Researcher: Which surface does this nanobody cover on its target, a macro domain-containing protein from Enterobacterales?

The target sequence is: MSSLISYHIGDASIPIHNSTIIIHIVNNCGKWGEGFVISLSKRFPITKDSYLSWFKSGFNMGDVQFLSVDDENRIFVANMLAQNGIKKSVKDSKKYICYDSLENCLSEVSDFALKERLVVQLPMIGSGLGGGDWDTILFIIIKKLSYNKIRCHIFKLS

The starting nanobody is: QVQLQESGGGLVQPGGSLRLSCAASGRTLSEAIVSWFRQAPGKEREFVAVASFSKGKIFYADSVQGRFTVSRDDAKNTVYLQMNSLKPEDTAVYYCAIIDPGIVDLGGEYWGQGTQVTVSA

The predicted pose of the binder on its target:
């Protein structure tokens, strides 16, 4: 039975299918130093390099940078600008994710994945360092991706 | 050990109504994201509705907006799909689902067995 959303234990930076887009949230501060992005850029260094260039050239909340990281296997990455700020310390409990920006990002991801005939793969976005509520984020994922029959593989570490 | 069971399907004439139930054990539905999907013979599974009762948000597919309503009964740990003004295009097996990372096996998700709705033209 084919599912539109499935959970996996593992590293979301490792594509489990060809014709896949890996999506994740980036901040508007030009920082790439903690969390999922470490695994992602170790595997696909262009993701970090392209993000930093994009930051320097200017971007807006809700924008998405699409990258081809493996032409042969049709693997893409989306840097989704949906985090306004960064966590200041381990005691910081502020919410940095912007849900409206995430909705805009996922609309663009939906259009891209439909055009390129891709499945989506992602970590537990926005709920860790971004301080977001996973039930709210999952609702947005279902609304923007599952509604359009786009399969999503969500990865958690444990 | 989350279990979902759909019921309330059947045969109905166009323009008729049915109410589907999704009863759960092992998970409190009012604290979960509950989704309804349907699958017609020979077609891909299709989104119907998603509800976050704790956040007060419900979203419907355009094809059912205004005709279908999601509701709940917390005492029975049950979610309902009220289907009005039914059309032959609504003929499908209807599934409720919870996608919850807290109790998920490898590649796992929680779906009911489905309930058949047939709208005869």
């Amino acid at each position: 039975m084919s599912s539109l959303i499935s959970y996996h234990i593992g590293d979301a930076s490792i594509p489990i299918h060809n014709s896949t887009i890996i999506i994740h949230i980036v901040n508007n501060c030009g920082k790439w130093g903690e969390g999922f992005v470490i695994s992602l850029s170790k595997r696909f260094p262009i993701t970090k390099d392209s993000y930093l260039s994009w930051f320097k050239s200017g971007f807006n909340m809700g924008d998405v940078q699409f990258l081809s990281v493996d032409d042969e296997n049709r693997i893409f990455v989306a840097n989704m600008l949906a985090q306004n700020g960064i966590k200041k310390s381990v005691k910081d409990s502020k919410k940095y994710i912007c849900y409206d920006s995430l909705e805009n990002c996922l609309s663009e991801v939906s259009d891209f994945a439909l055009k390129e005939r891709l499945v989506v793969q992602l970590p537990m976005i926005g709920s860790g360092l971004g301080g977001g509520d996973w039930d709210t984020i999952l609702f947005i994922i279902i609304k923007k991706l599952s509604y359009n029959k786009i399969r999503c593989h969500i990865f958690k570490l444990s | 050990q989350v279990q979902l069971q759909e019921s309330g399907g059947g045969l109905v004439q166009p323009g008729g109504s049915l109410r589907l139930s999704c009863a759960a054990s092992g998970r409190t539905l009012s604290e979960a994201i509950v989704s309804w999907f349907r699958q017609a013979p020979g077609k891909e599974r299709e989104f119907v509705a998603v509800a976050s009762f704790s956040k007060g948000k419900i979203f419907y597919a355009d094809s059912v907006q205004g005709r279908f309503t999601v509701s709940r009964d917390d005492a029975k740990n049950t979610v309902y799909l009220q289907m009005n003004s039914l059309k032959p295009e609504d003929t499908a097996v209807y599934y409720c689902a919870i996608i919850d990372p807290g109790i998920v096996d490898l590649g796992g998700e929680y779906w009911g067995q489905g309930t058949q709705v047939t709208v005869s033209a």

Modeller: It covers a helical face rich in aromatic and aliphatic side chains, along with neighbouring strands and the target's N-terminus. All structures and binding changes here are computed, with no measurement to confirm them. Numbering runs sequentially along each chain, without an antibody scheme.

Researcher: How do glutamate in place of Asp100 and leucine in place of Gly108 together affect binding?

Modeller: Negatively, by a large predicted margin. Both original CDR3 residues only graze the target's Tyr7, and the mutant has no reliable bound pose. The loop may not tolerate the extra bulk, but neither mutation can be blamed individually.

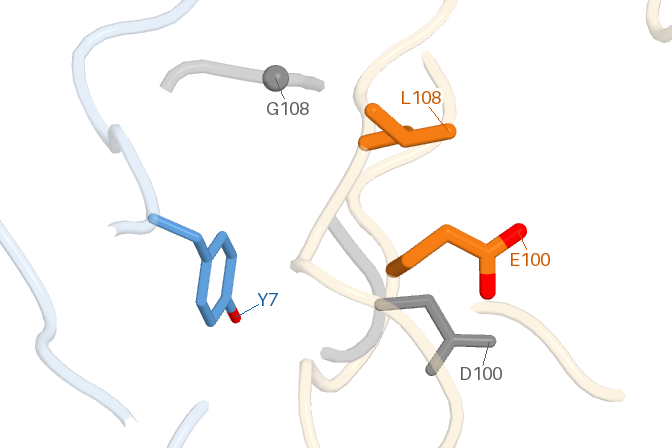
Glutamate in place of Asp100 and leucine in place of Gly108, with old side chains gray, new ones orange and target Tyr7 blue. Dashes in these pictures mark polar contacts in a single prediction; some don't hold up in repeat predictions, and the text doesn't count them.

Researcher: What does leucine in place of Ser52, in CDR2, do to affinity?

Modeller: It raises predicted affinity. Serine hardly reaches the target's Phe139, whereas leucine rests against both that ring and Asp135. The added nonpolar contact may outweigh a lost salt bridge between binder Lys55 and target Asp133. This mutant becomes the best design so far.

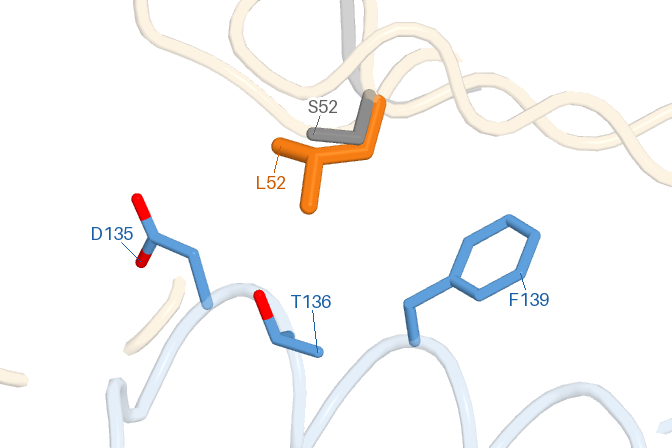
Leucine in place of Ser52, with target Asp135, Thr136 and Phe139.

Researcher: Would binding suffer with leucine in place of Lys57?

Modeller: No, it is expected to hold steady. This CDR2 position keeps its contact with target Phe139 and gives up Thr136, while binder Ile103 picks up target Lys156. With no clear gain, Lys57 stays.

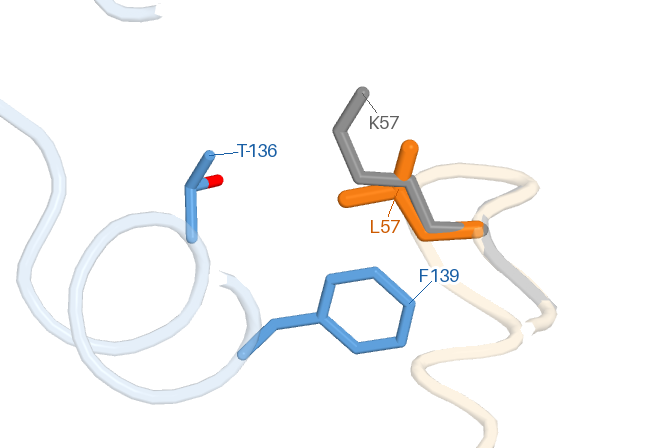
Leucine in place of Lys57, with target Thr136 and Phe139.

Researcher: What's the effect of isoleucine in place of Phe59, also in CDR2?

Modeller: Strongly negative, in the prediction. Phenylalanine spans the target's Phe139, Lys143 and Tyr147. Isoleucine keeps the first two but misses Tyr147, suggesting that hydrophobicity without the ring's reach is insufficient.

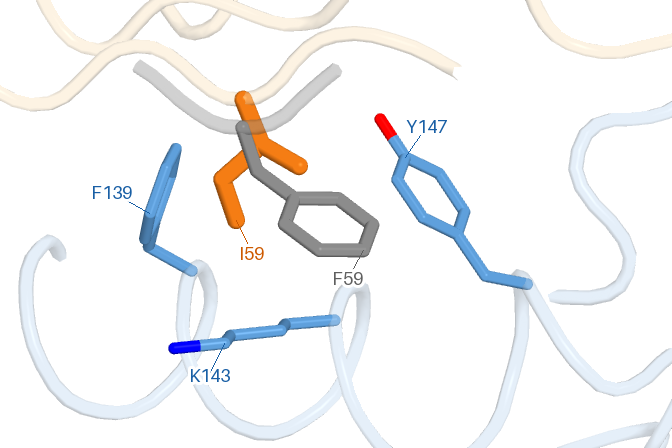
Isoleucine in place of Phe59, with target Phe139, Lys143 and Tyr147.

Researcher: What happens to affinity with tyrosine in place of Ile33, in CDR1?

Modeller: Computed affinity drops sharply. Isoleucine nestles against the target's Leu138 and Ile142, and the mutant cannot be placed with confidence. A large ring with a hydroxyl may fit poorly in that nonpolar spot.

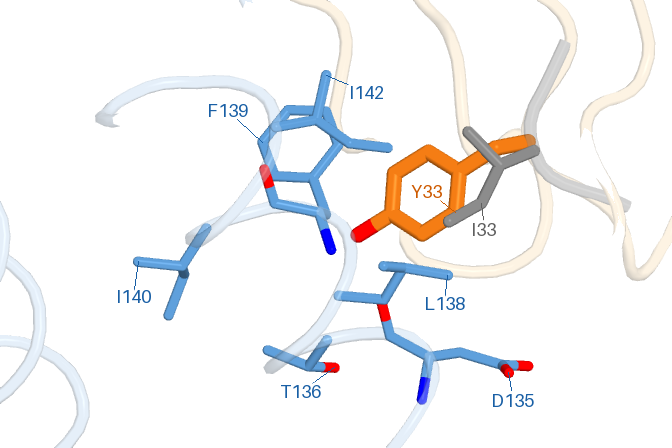
Tyrosine in place of Ile33, overlaid on the earlier design's pose near target Leu138, Phe139 and Ile142.

Researcher: Would leucine in place of Phe59 hurt binding?

Modeller: Yes, binding is predicted to suffer. Leucine touches only Lys143 on the target, losing Phe139 and Tyr147. Those aromatic neighbours seem better served by a broad, flat ring.

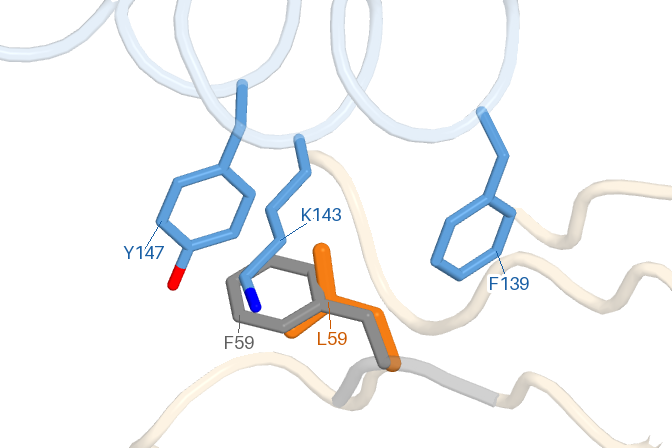
Leucine in place of Phe59, with target Phe139, Lys143 and Tyr147.

Researcher: What's the effect of threonine in place of Asp100?

Modeller: Negative, as modelled. In the best design so far, aspartate just brushes target Leu138. Threonine gains a backbone hydrogen bond to target Tyr7, and binder Arg45 and Trp111 gain contacts near the target's N-terminus, so the contacts don't explain the decline.

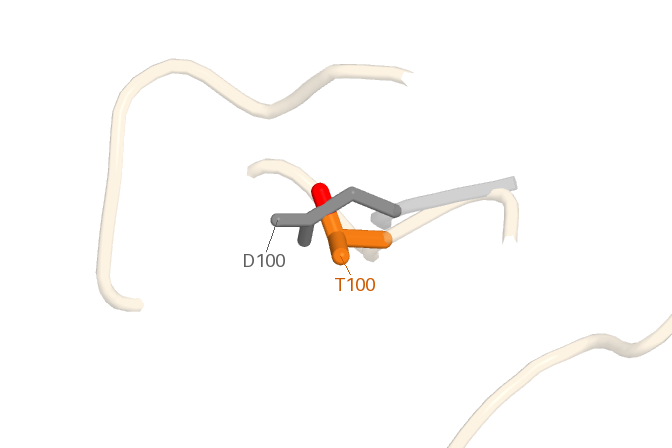
Threonine in place of Asp100, with no target residue close enough to draw.

Researcher: What do leucine in place of Lys57 and proline in place of Ile103 together do to affinity?

Modeller: They raise predicted affinity, and both carry forward. Leu57 again keeps target Phe139 and loses Thr136, while position 103 in CDR3 only skims target Lys156 with either residue. Since Leu57 alone is neutral, proline probably makes the difference, perhaps by stiffening the loop, though the two could cooperate.

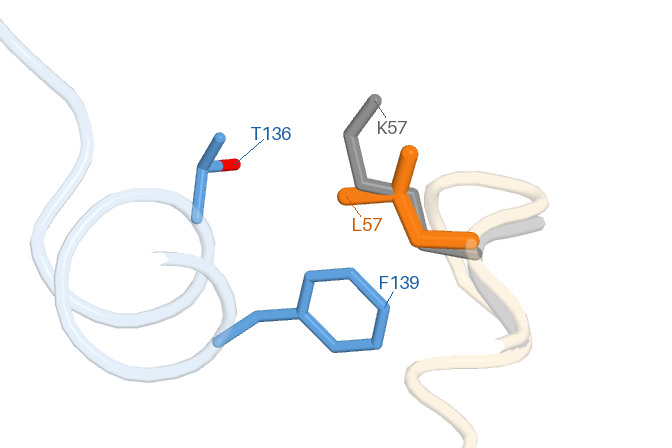
Leucine in place of Lys57, with target Thr136 and Phe139.

Researcher: Would binding suffer with glutamate in place of Phe59?

Modeller: Yes, it is expected to weaken. Glutamate forms a salt bridge with target Lys143 but abandons Phe139 and Tyr147. Binder Ala61 and Asp62 also lose contacts with that tyrosine. Pairing charges apparently cannot replace the aromatic packing.

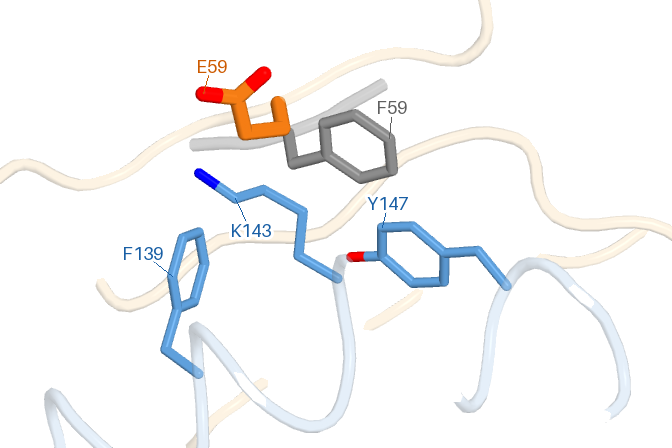
Glutamate in place of Phe59, with target Phe139, Lys143 and Tyr147.

Researcher: What's the effect on binding of glutamine in place of Ile33?

Modeller: Negative, with a large computed loss. Glutamine hydrogen-bonds to the backbone of target Asp135 and touches Phe139, but leaves Leu138 and Ile142. A polar amide is probably poor compensation for uncovering that hydrophobic pair.

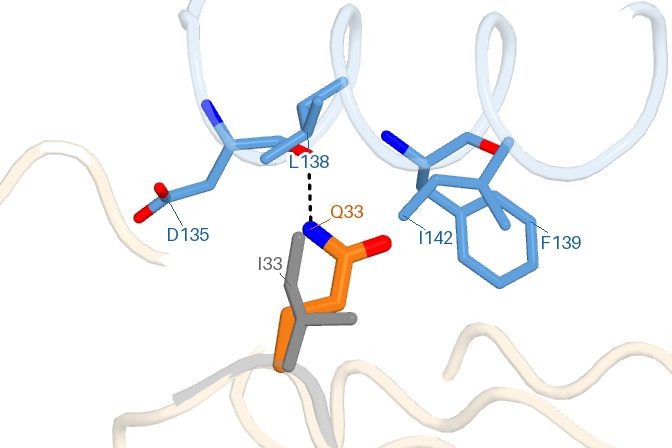
Glutamine in place of Ile33, with target Asp135, Leu138, Phe139 and Ile142.

Researcher: What does aspartate in place of Ile99, in CDR3, do to affinity?

Modeller: It lowers predicted affinity greatly. Isoleucine lies against the target's Ser3 and Ile142. Aspartate instead meets target Leu138 and Tyr7, hydrogen-bonding to the latter. Stripping water from a charge in such nonpolar surroundings likely costs more than that bond returns.

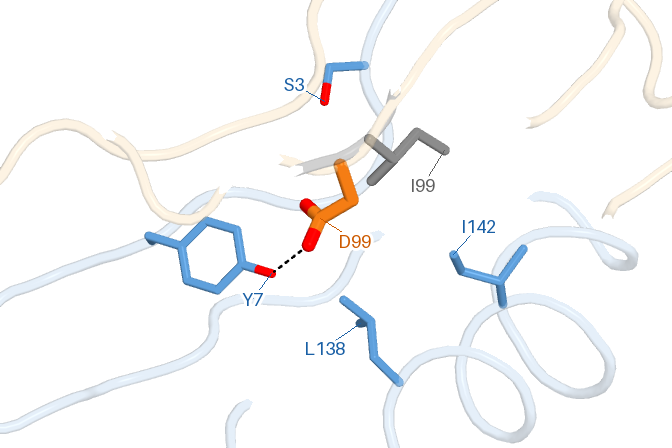
Aspartate in place of Ile99, with target Ser3, Tyr7, Leu138 and Ile142.

Researcher: Would glycine in place of Leu106 hurt binding?

Modeller: No, modelled binding holds steady. This CDR3 leucine leans on target Tyr7, while glycine makes no lasting contact, so that interaction appears dispensable. Leu106 stays.

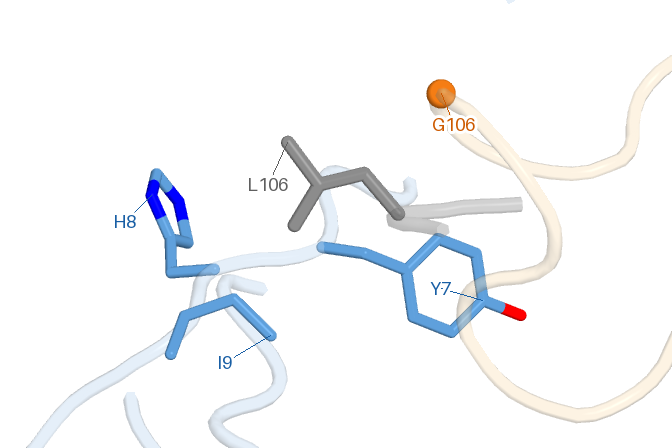
Glycine in place of Leu106, with target Tyr7, His8 and Ile9.

Researcher: What's the effect of lysine in place of Phe59?

Modeller: Negative, and the predicted loss is large. Lysine loses the target's Phe139 and Tyr147 and touches only Lys143. Bringing two positive charges together may add to the cost of removing the ring.

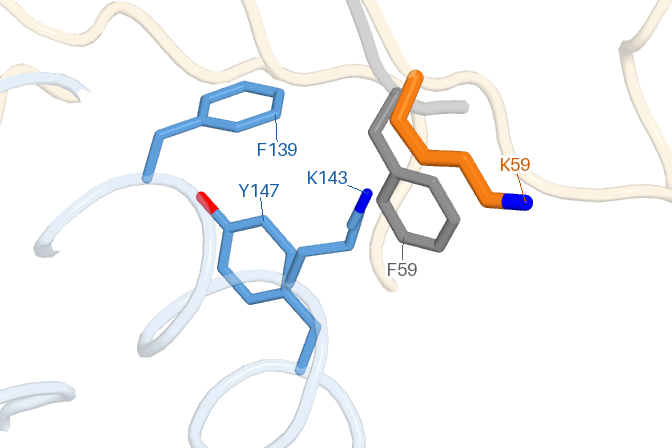
Lysine in place of Phe59, with target Phe139, Lys143 and Tyr147.

Researcher: What does threonine in place of Ile99 do to affinity?

Modeller: It raises computed affinity, making this the best design so far. Threonine keeps target Ile142 and trades Ser3 for Ile5 and Leu138. Branched like isoleucine but smaller, and uncharged unlike aspartate, it may fit this hydrophobic patch more comfortably. The framework contacts shift too: binder Phe37 gains target Leu4 and Ser146, and binder Glu44 gains target Lys149, while binder Ala61 and Asp62 lose contacts with target Tyr147.

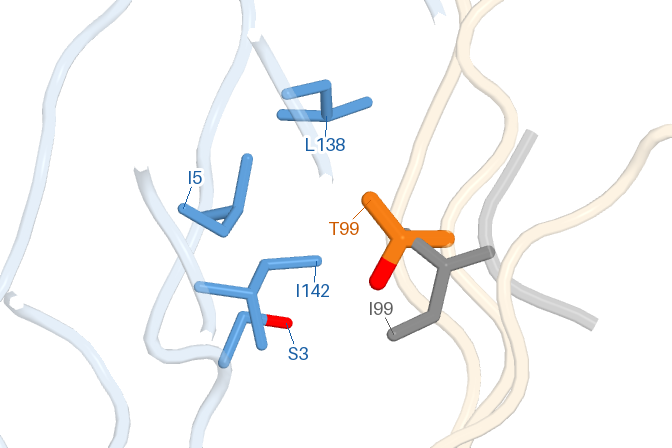
Threonine in place of Ile99, with target Ser3, Ile5, Leu138 and Ile142.

Researcher: Would binding suffer with serine back in place of Leu52?

Modeller: No, it is predicted to stay about the same. Leucine's packing against target Asp135 and Phe139 largely disappears, but binder Lys55 settles against target Asp133 and Asp135, and binder Leu57 reaches target Thr136. These neighbours may compensate, making leucine's earlier benefit dependent on context. Leu52 is retained.

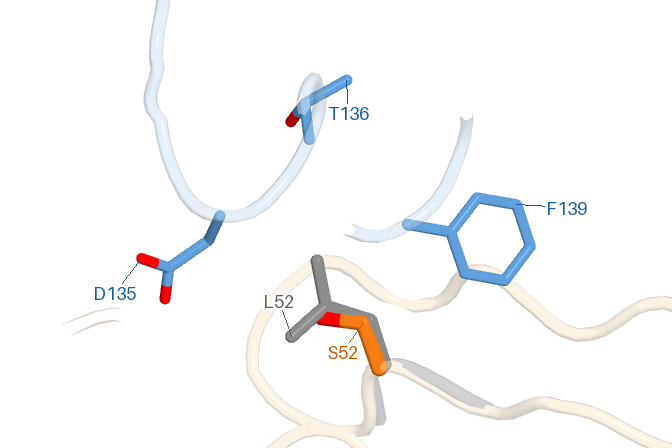
Serine in place of Leu52, with target Asp135, Thr136 and Phe139.

Researcher: What's the effect of serine in place of Ile58?

Modeller: Neutral, as modelled. Either side chain at this CDR2 position makes only glancing contact with target Phe139, so little seems to depend on it. Ile58 stays.

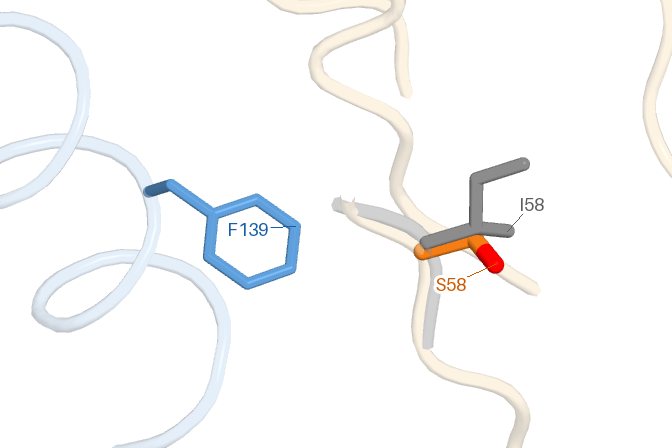
Serine in place of Ile58, with target Phe139.

Researcher: What does leucine in place of Glu31 do to affinity?

Modeller: Nothing meaningful, according to the prediction. Neither residue at this CDR1 position engages the target consistently, so the added hydrophobic surface presumably has no partner. Glu31 stays.

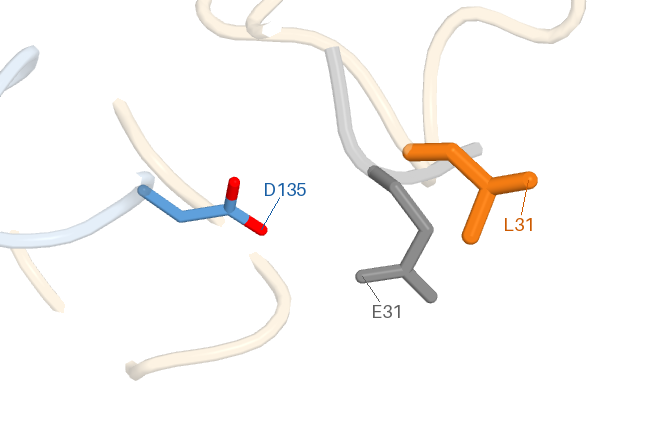
Leucine in place of Glu31, with target Asp135.

Researcher: Would binding suffer with isoleucine back in place of Pro103?

Modeller: Yes, predicted binding suffers badly. Proline scarcely meets target Lys156, whereas isoleucine makes a backbone hydrogen bond to it and touches target Trp134. Farther away, however, binder Phe37 and Glu44 lose their packing against target Leu4, Ser146 and Lys149. Proline may hold CDR3 in a shape that seats the whole nanobody better.

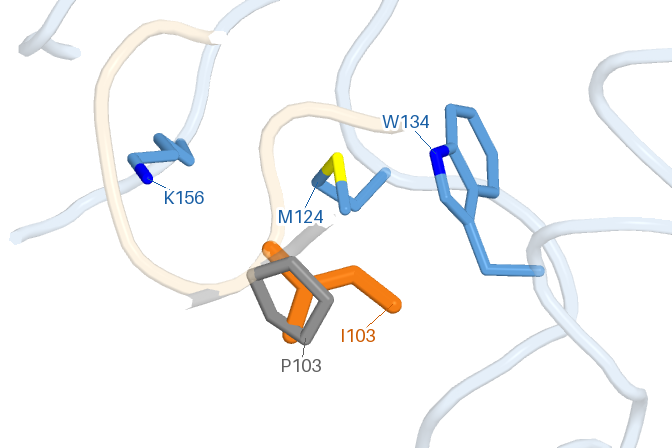
Isoleucine in place of Pro103, with target Met124, Trp134 and Lys156.

Researcher: Which design comes out best overall?

Modeller: The one carrying Leu52, Leu57, Thr99 and Pro103. It is predicted to bind far better than the starting nanobody, and its interface is modelled with confidence.

Its sequence is: QVQLQESGGGLVQPGGSLRLSCAASGRTLSEAIVSWFRQAPGKEREFVAVALFSKGLIFYADSVQGRFTVSRDDAKNTVYLQMNSLKPEDTAVYYCAITDPGPVDLGGEYWGQGTQVTVSA

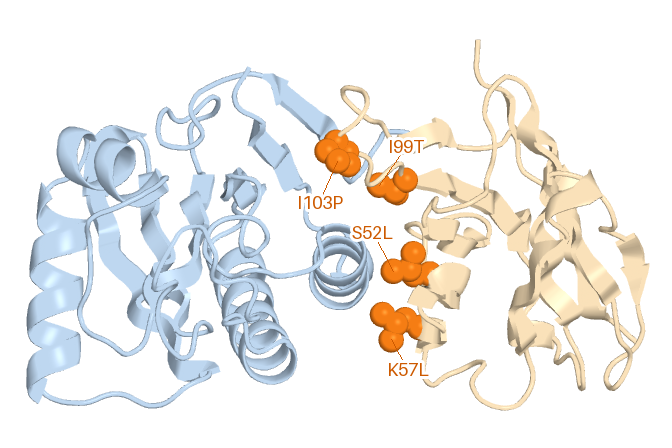
The whole final complex, with the target pale blue, the binder pale orange and side chains that differ from the start as orange spheres.

Researcher: So what does this target want from a binder?

Modeller: The predictions favor closely fitted, mostly nonpolar cover for its helical face. That means an aliphatic Ile33 against target Leu138 and Ile142, an aromatic Phe59 beside target Lys143 and Tyr147, and a small, uncharged Thr99 between target Ile5 and the helix. Binder Leu52 and Leu57 cover target Phe139, though serine and lysine, respectively, can do about as well. In CDR3, proline is favored at 103, probably for loop shape.

Around this core, the modelled CDR3 makes backbone hydrogen bonds to target Tyr7, Trp134 and Lys156, while framework Phe37, Arg45 and Trp111 meet the target's N-terminus, although no mutant tests those framework residues. Binder positions 31, 58 and 106 each tolerate the one substitution tried.

The predictions argue against a bulky ring or polar amide at 33, removing the ring at 59, a negative charge at 99, and threonine at 100. They also caution against trading hydrophobic packing for a new hydrogen bond or salt bridge on this surface.